# Mutating a nanobody against an Alphaproteobacteria toxin

The target is a toxin from Alphaproteobacteria, possibly a single domain of it: MPAPEKQRYRLTPKALGDLEEIWRYSAETWSSDQADIYIDELSHLFETIAVSPDMARERTEFTPPVRIHPHRSHLIVYTMERDEVIILRLLGGAQNWQAILSALD

The starting binder is a nanobody, numbered sequentially along its chain: QVQLQESGGGLVQAGGSLRLSCAASERLSIRMVVGWFRQGPGKEREFAAAILWMLGLTYYADSVKGRFTISRDNDKNTVYLQMNSLKPDDTAVYYCAAQRVDDTGEIFDDKGYIYWGQGTQVTVSS

Structure prediction before any mutation:
């Protein structure tokens, strides 16, 4: 029998850029080791979201609708396409994230 | 400016295992993909496996799925390719390569990779 397929996720180019900025900021503020640890935490969170994508409600006030899951000082913004989770952005909680999400449609 | 150095190649009997290493000269960024390509005698270079460095997302050619496992060690700036159930057809020079994934990134095509190691020979005898 074939092995079960794992629930998958992918990141948009903008989400990869957001991660790079998070790493850079964390490394400058704390250390490279702490930045690596935090990125590893985010990686595991993405896997968790991929297994249970409905853990955050769909936010229809945005176009297109997104789901937003908070983690520490960041917001993981994602959507669903069939059986795949798409990580759209990773934004700071102190950023004007509502304006960012509304303007970048 | 990123330098890649492969190691771990050698001669092995069919059914055996080898582990290749690819050490990077400097810390790889989140957008870096490290891949393994191989070129057998009289064949074109082909994709084998790749890993998106900081997230650990992995990709495999159909010909190696279930037999090869790619992994990385952040502390050592090193990517590993564990090759199991080796066949004579796996005989090739194995190259480590790296690229920065952009908006149009192509993980499976060797033309997208900018940094290349010098290669390590793997020979699988019958």
């Amino acid at each position: 029998m074939p092995a079960p397929e794992k629930q998958r996720y992918r990141l948009t180019p903008k989400a990869l850029g957001d991660l790079e900025e998070i790493w850079r900021y964390s490394a400058e503020t704390w250390s490279s080791d702490q930045a690596d640890i935090y990125i590893d935490e985010l990686s595991h969170l993405f896997e968790t979201i991929a297994v249970s994508p409905d853990m955050a409600r769909e936010r229809t006030e945005f176009t297109p609708p997104v789901r937003i899951h908070p983690h520490r000082s960041h917001l993981i913004v994602y959507t669903m396409e069939r059986d795949e989770v798409i990580i759209l952005r990773l934004l700071g909680g102190a950023q004007n994230w509502q304006a960012i999400l509304s303007a970048l449609d | 400016q990123v330098q890649l150095q492969e190691s771990g190649g050698g001669l092995v009997q069919a059914g055996g295992s080898l582990r290749l290493s690819c050490a990077a000269s400097e810390r790889l960024s989140i957008r870096m993909v490290v891949g393994w390509f191989r070129q057998g005698p009289g064949k074109e270079r082909e994709f084998a496996a790749a890993i998106l460095w900081m997230l650990g997302l992995t990709y495999y050619a159909d010909s190696v799925k279930g037999r090869f496992t790619i992994s990385r060690d952040n502390d050592k700036n090193t990517v590993y390719l564990q090759m199991n159930s080796l066949k004579p057809d796996d005989t090739a020079v194995y190259y480590c390569a790296a690229q920065r994934v952009d908006d149009t990134g192509e993980i499976f095509d060797d033309k997208g990779y900018i940094y290349w190691g010098q290669g390590t020979q793997v020979t699988v005898s019958s």

All structures and binding effects here are computed predictions, not experimental measurements.

Step 1. How would L52V change the binder's engagement with the target? Result: It weakens predicted engagement. In CDR2, L52 only grazes target L16, yet valine leaves the binder without a reliable pose. So light a contact hardly explains the loss, though leucine may help shape the loop. The starting design remains the incumbent, the best so far.

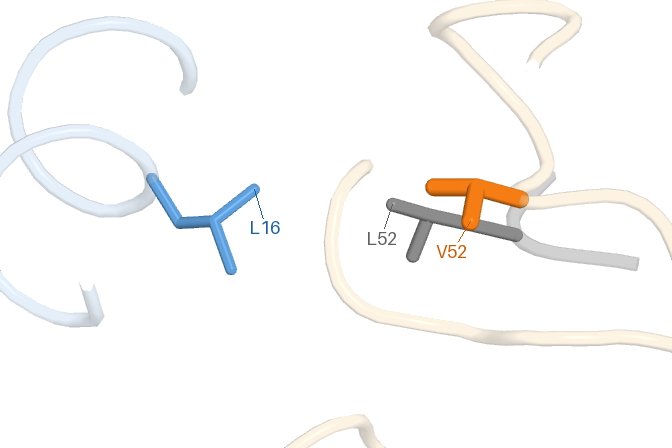
L52V beside target L16, with the old side chain gray, the new one orange and target residues blue. Here and below, any dashes link polar atoms that lie close in one sampled model; the text counts only contacts that most of the models share.

Step 2. Can you tell whether I30V improves affinity for the target? Result: Yes, predicted affinity improves. In CDR1, I30 rests against target L19, E20, W23 and I39, and valine keeps all but I39. The smaller branched hydrophobe may fit this helical surface more comfortably. I30V is carried forward.

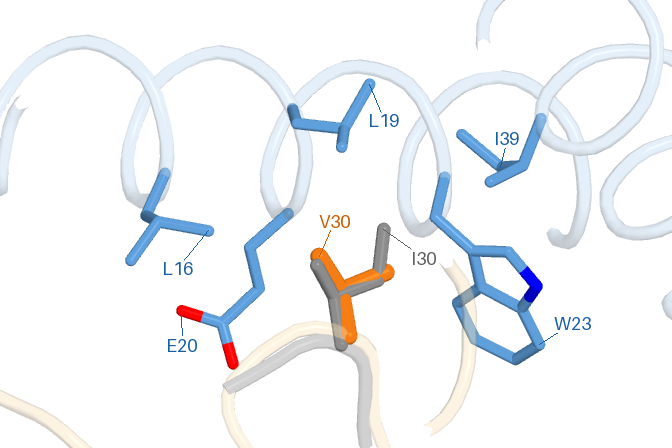
I30V among target L16, L19, E20, W23 and I39.

Step 3. After Y59F, does the binder hold the target more or less avidly? Result: Less avidly, the prediction suggests. This CDR2 mutation removes only a hydroxyl, and neither ring touches the target consistently, so the contacts offer no explanation. The incumbent keeps Y59.

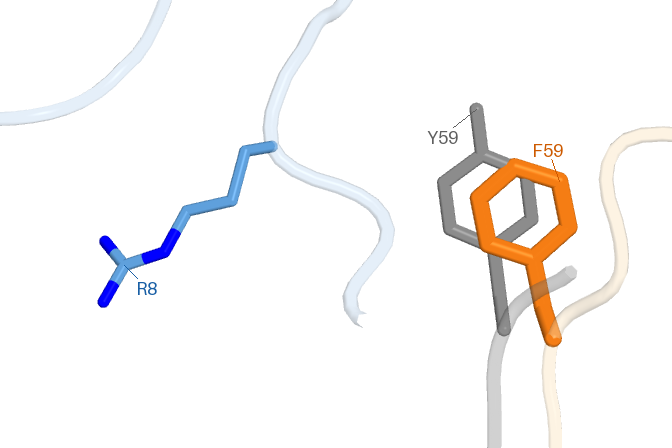
Y59F near target R8.

Step 4. Does V30Y render the binder less effective at binding? Result: Yes, it is predicted to be far less effective. V30 nestles against target L19, E20 and W23, whereas the tyrosine variant cannot be placed with confidence. Since valine also beats isoleucine, space here is probably too tight for an aromatic ring. V30 stays.

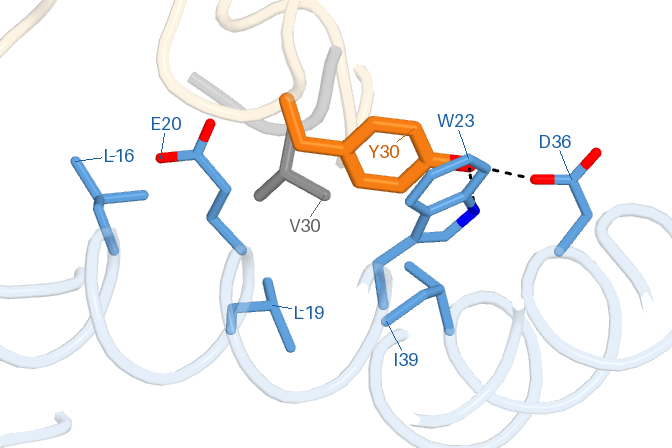
V30Y among target L16, L19, E20, W23, D36 and I39.

Step 5. How would G105D change engagement with the target? Result: It strengthens modelled engagement. Neither residue at this CDR3 position makes lasting target contact, but the binder's nearby D103 now packs against target P13. Replacing flexible glycine may steady the loop in a useful shape. G105D joins the incumbent.

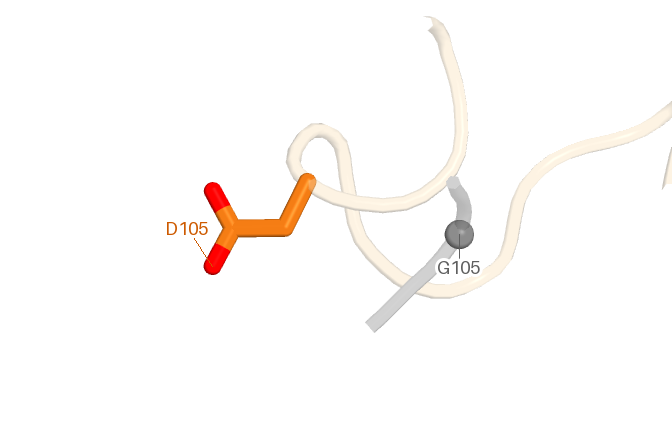
G105D, with the old binder laid onto the new pose and no target residue close enough to draw.

Step 6. Would you say R31F improves affinity? Result: No, computed affinity drops. In CDR1, R31 lies against target L16 and E20 and forms a salt bridge with the latter. Phenylalanine touches target E20 and W23 but has no charge to pair. The pose shifts: binder M54 moves from target D36 to L19, binder V30 leaves target L19, and binder T58 loses its backbone hydrogen bond to target R8. The positive charge probably helps position the binder, and the mutation is dropped.

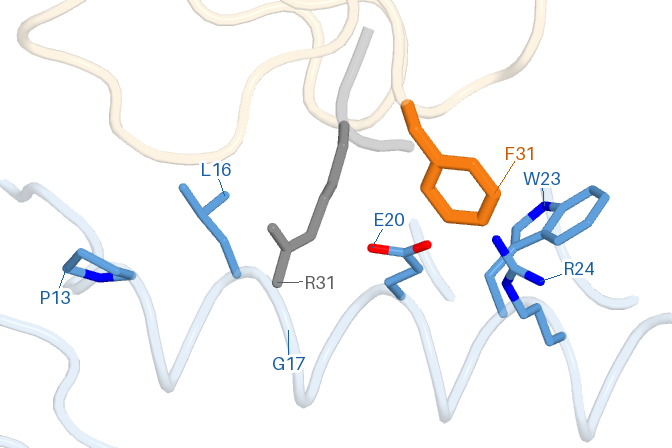
R31F with target P13, L16, G17, E20, W23 and R24.

Step 7. After D102G, is the target bound more or less avidly? Result: Apparently neither; predicted binding looks about the same. Both residues merely brush target P13 and L16 from CDR3, suggesting that the aspartate side chain adds little. The backbone hydrogen bond from binder T58 to target R8 disappears at no evident cost. The incumbent stands.

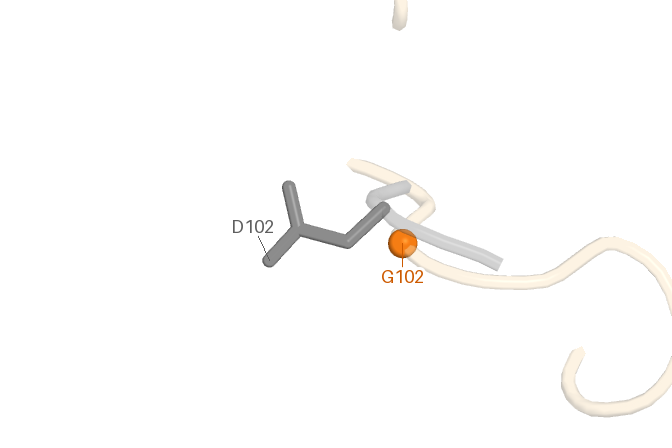
D102G, with no target residue near enough to draw.

Step 8. Does T104S make the binder less effective? Result: Yes, modelled binding is weaker. In CDR3, T104 lightly touches target L11 and L16. Serine, a methyl group smaller, has no stable contact, and binder D103 also comes away from target P13. The methyl may help seat this stretch of loop, and T104 is retained.

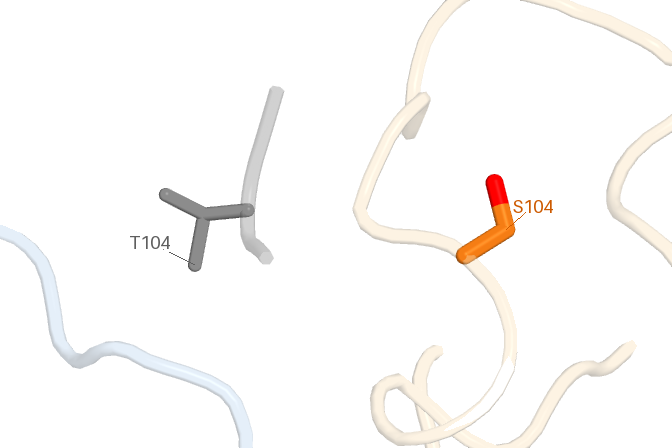
T104S, with the old binder overlaid on the new pose and no target residue close enough to show.

Step 9. What would L55N do to engagement? Result: It greatly weakens predicted engagement. From CDR2, L55 fits against target L11, L19, S43 and F46, a largely hydrophobic patch. With asparagine, no dependable pose emerges. The two side chains are similar in size, so the likely problem is burying a polar amide among greasy residues. The incumbent keeps L55.

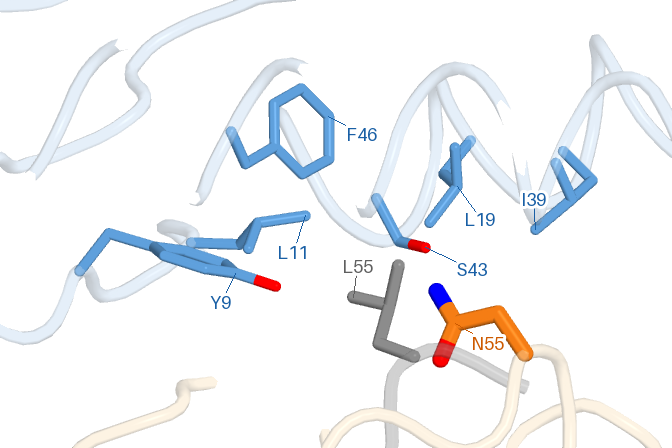
L55N among target Y9, L11, L19, I39, S43 and F46.

Step 10. Do you expect T58G to improve affinity? Result: No, predicted affinity is roughly steady. In CDR2, T58 makes a backbone hydrogen bond to target R8, while glycine has no persistent contact. As in step 7, that bond appears dispensable. The mutation is not adopted.

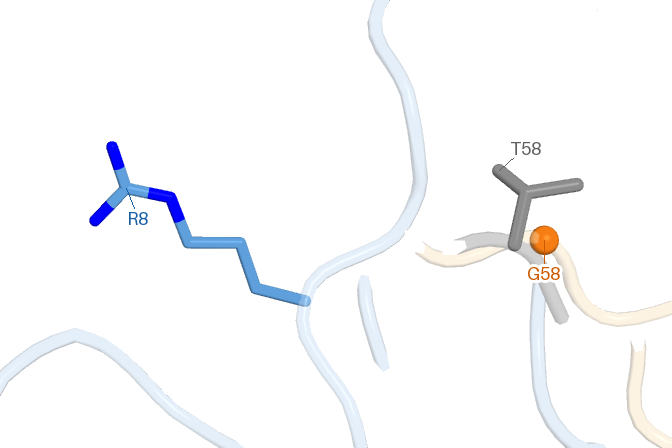
T58G beside target R8.

Step 11. After R31K, does the binder bind more or less avidly? Result: More avidly, by prediction. Like arginine, lysine packs against target L16 and E20 and forms the salt bridge to E20. Alongside R31F, this suggests that the site favors a positive charge, although the unchanged contacts do not explain lysine's advantage. R31K enters the incumbent.

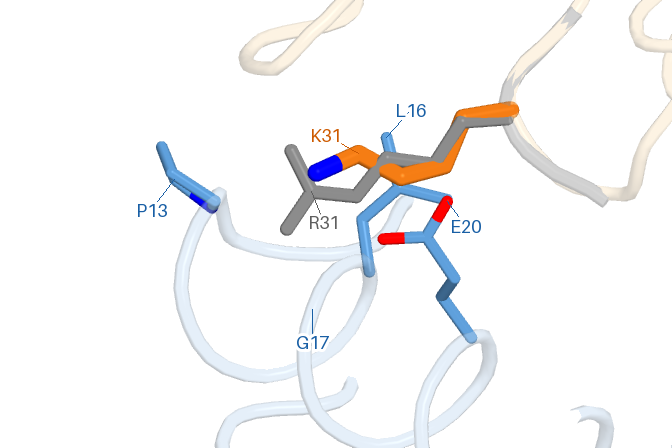
R31K with target P13, L16, G17 and E20.

Step 12. Does Y59I render the binder less effective? Result: Yes, computed binding is far weaker. Neither residue holds a steady target contact, yet binder K31 loses its salt bridge with target E20. Exchanging a flat ring for a branched side chain may disturb the binder's own packing and, through it, the interface. Y59 stays.

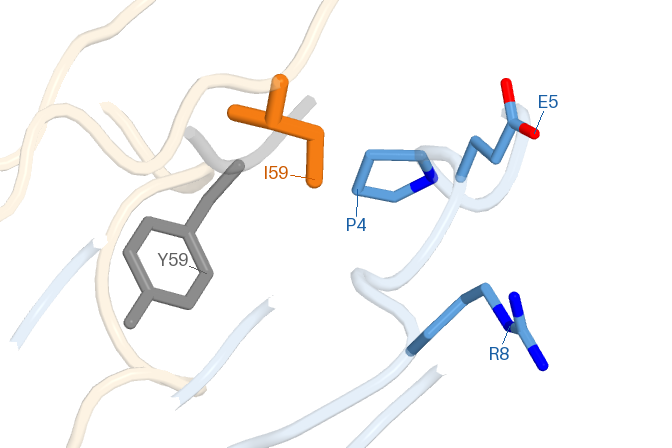
Y59I near target P4, E5 and R8.

Step 13. How would S29G alter engagement? Result: It strengthens predicted engagement. This CDR1 position has no sustained target contact before or after, but backbone hydrogen bonds appear from binder L55 to target S43 and from binder T58 to target Q7. Glycine's backbone freedom may let the loops settle more favorably. S29G is carried forward.

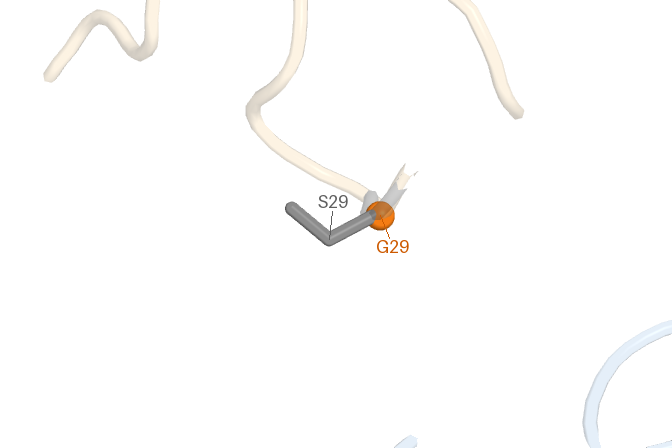
S29G, with no target residue within drawing range.

Step 14. Can you say whether D102S improves affinity? Result: No, modelled affinity holds about level. Serine skims target P13 and L16 just as aspartate does, and binder T58 loses its backbone hydrogen bond to target Q7. Together with D102G, this suggests that position 102 does not need a charge. The incumbent is unchanged.

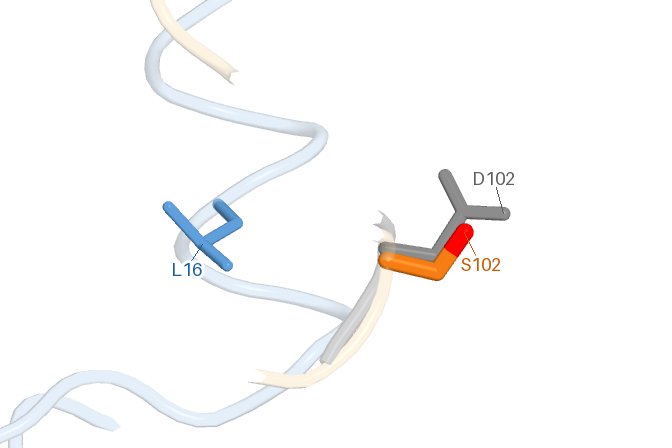
D102S beside target L16.

Step 15. After V101I, is binding more or less avid? Result: Apparently neither; the prediction is much the same. In CDR3, the longer isoleucine turns a glancing touch on target L16 into real packing. Binder N74 gains a hydrogen bond to target D36, while binder R27 loses its salt bridge with target D33. These changes may cancel out, and V101 remains.

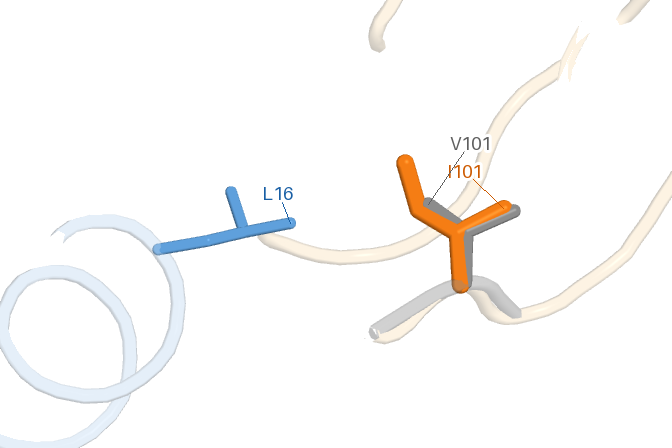
V101I beside target L16.

Step 16. Does Y59S leave the binder less effective? Result: Yes, predicted binding weakens. Y59 now grazes target Q7, and serine makes no lasting contact. Binder R27 gains packing against target W23, and binder T104 packs against target L11 and hydrogen-bonds to its backbone. However, both backbone hydrogen bonds gained in step 13 vanish. With phenylalanine, isoleucine and serine all faring worse, tyrosine's ring and hydroxyl may together support CDR2. The incumbent stands.

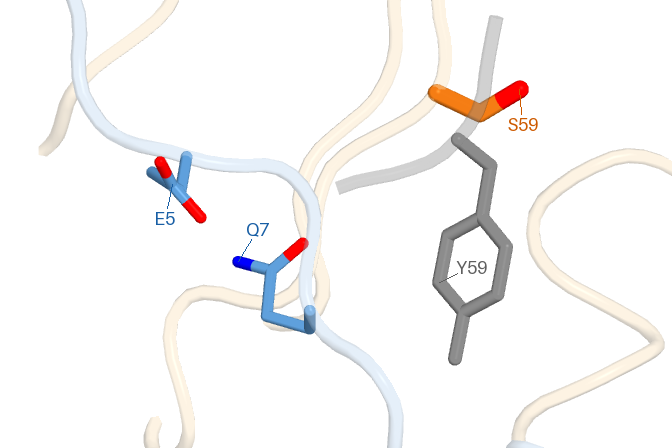
Y59S near target E5 and Q7.

The best design overall is S29G+I30V+R31K+G105D, which has a confidently modelled interface and is predicted to bind far better than the start: QVQLQESGGGLVQAGGSLRLSCAASERLGVKMVVGWFRQGPGKEREFAAAILWMLGLTYYADSVKGRFTISRDNDKNTVYLQMNSLKPDDTAVYYCAAQRVDDTDEIFDDKGYIYWGQGTQVTVSS

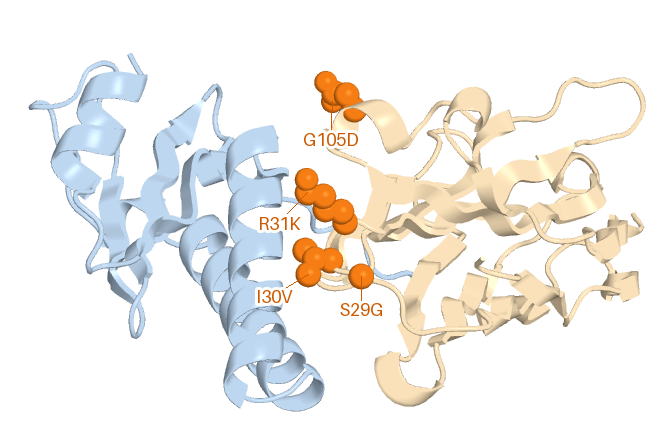
The whole final complex, with the target pale blue, the binder pale orange and the side chains that differ from the start as orange spheres.

What does this target want from a binder? The predictions favor well-fitted hydrophobes at two positions: leucine at binder 55, against target L11, L19, S43 and F46, and compact valine at binder 30, against target L19, E20 and W23. They also favor a positive residue at binder 31, lysine over arginine, to pair with target E20.

Around this core, binder R100 also pairs with target E20, and binder R27 with target D33 and D36. Binder M54 lies against target D36 and I39, binder L57 against target Q7 and Y9, and binder D103 against target P13. No step mutates these residues, so their preferences are untested.

At binder positions with little direct contact, the predictions favor G29, L52, Y59, T104 and D105, perhaps for loop shape, while 58, 101 and 102 tolerate the mutations tried. They argue against a bulky ring at 30, an uncharged aromatic at 31, a polar amide at 55, trimming L52 or T104, and replacing Y59.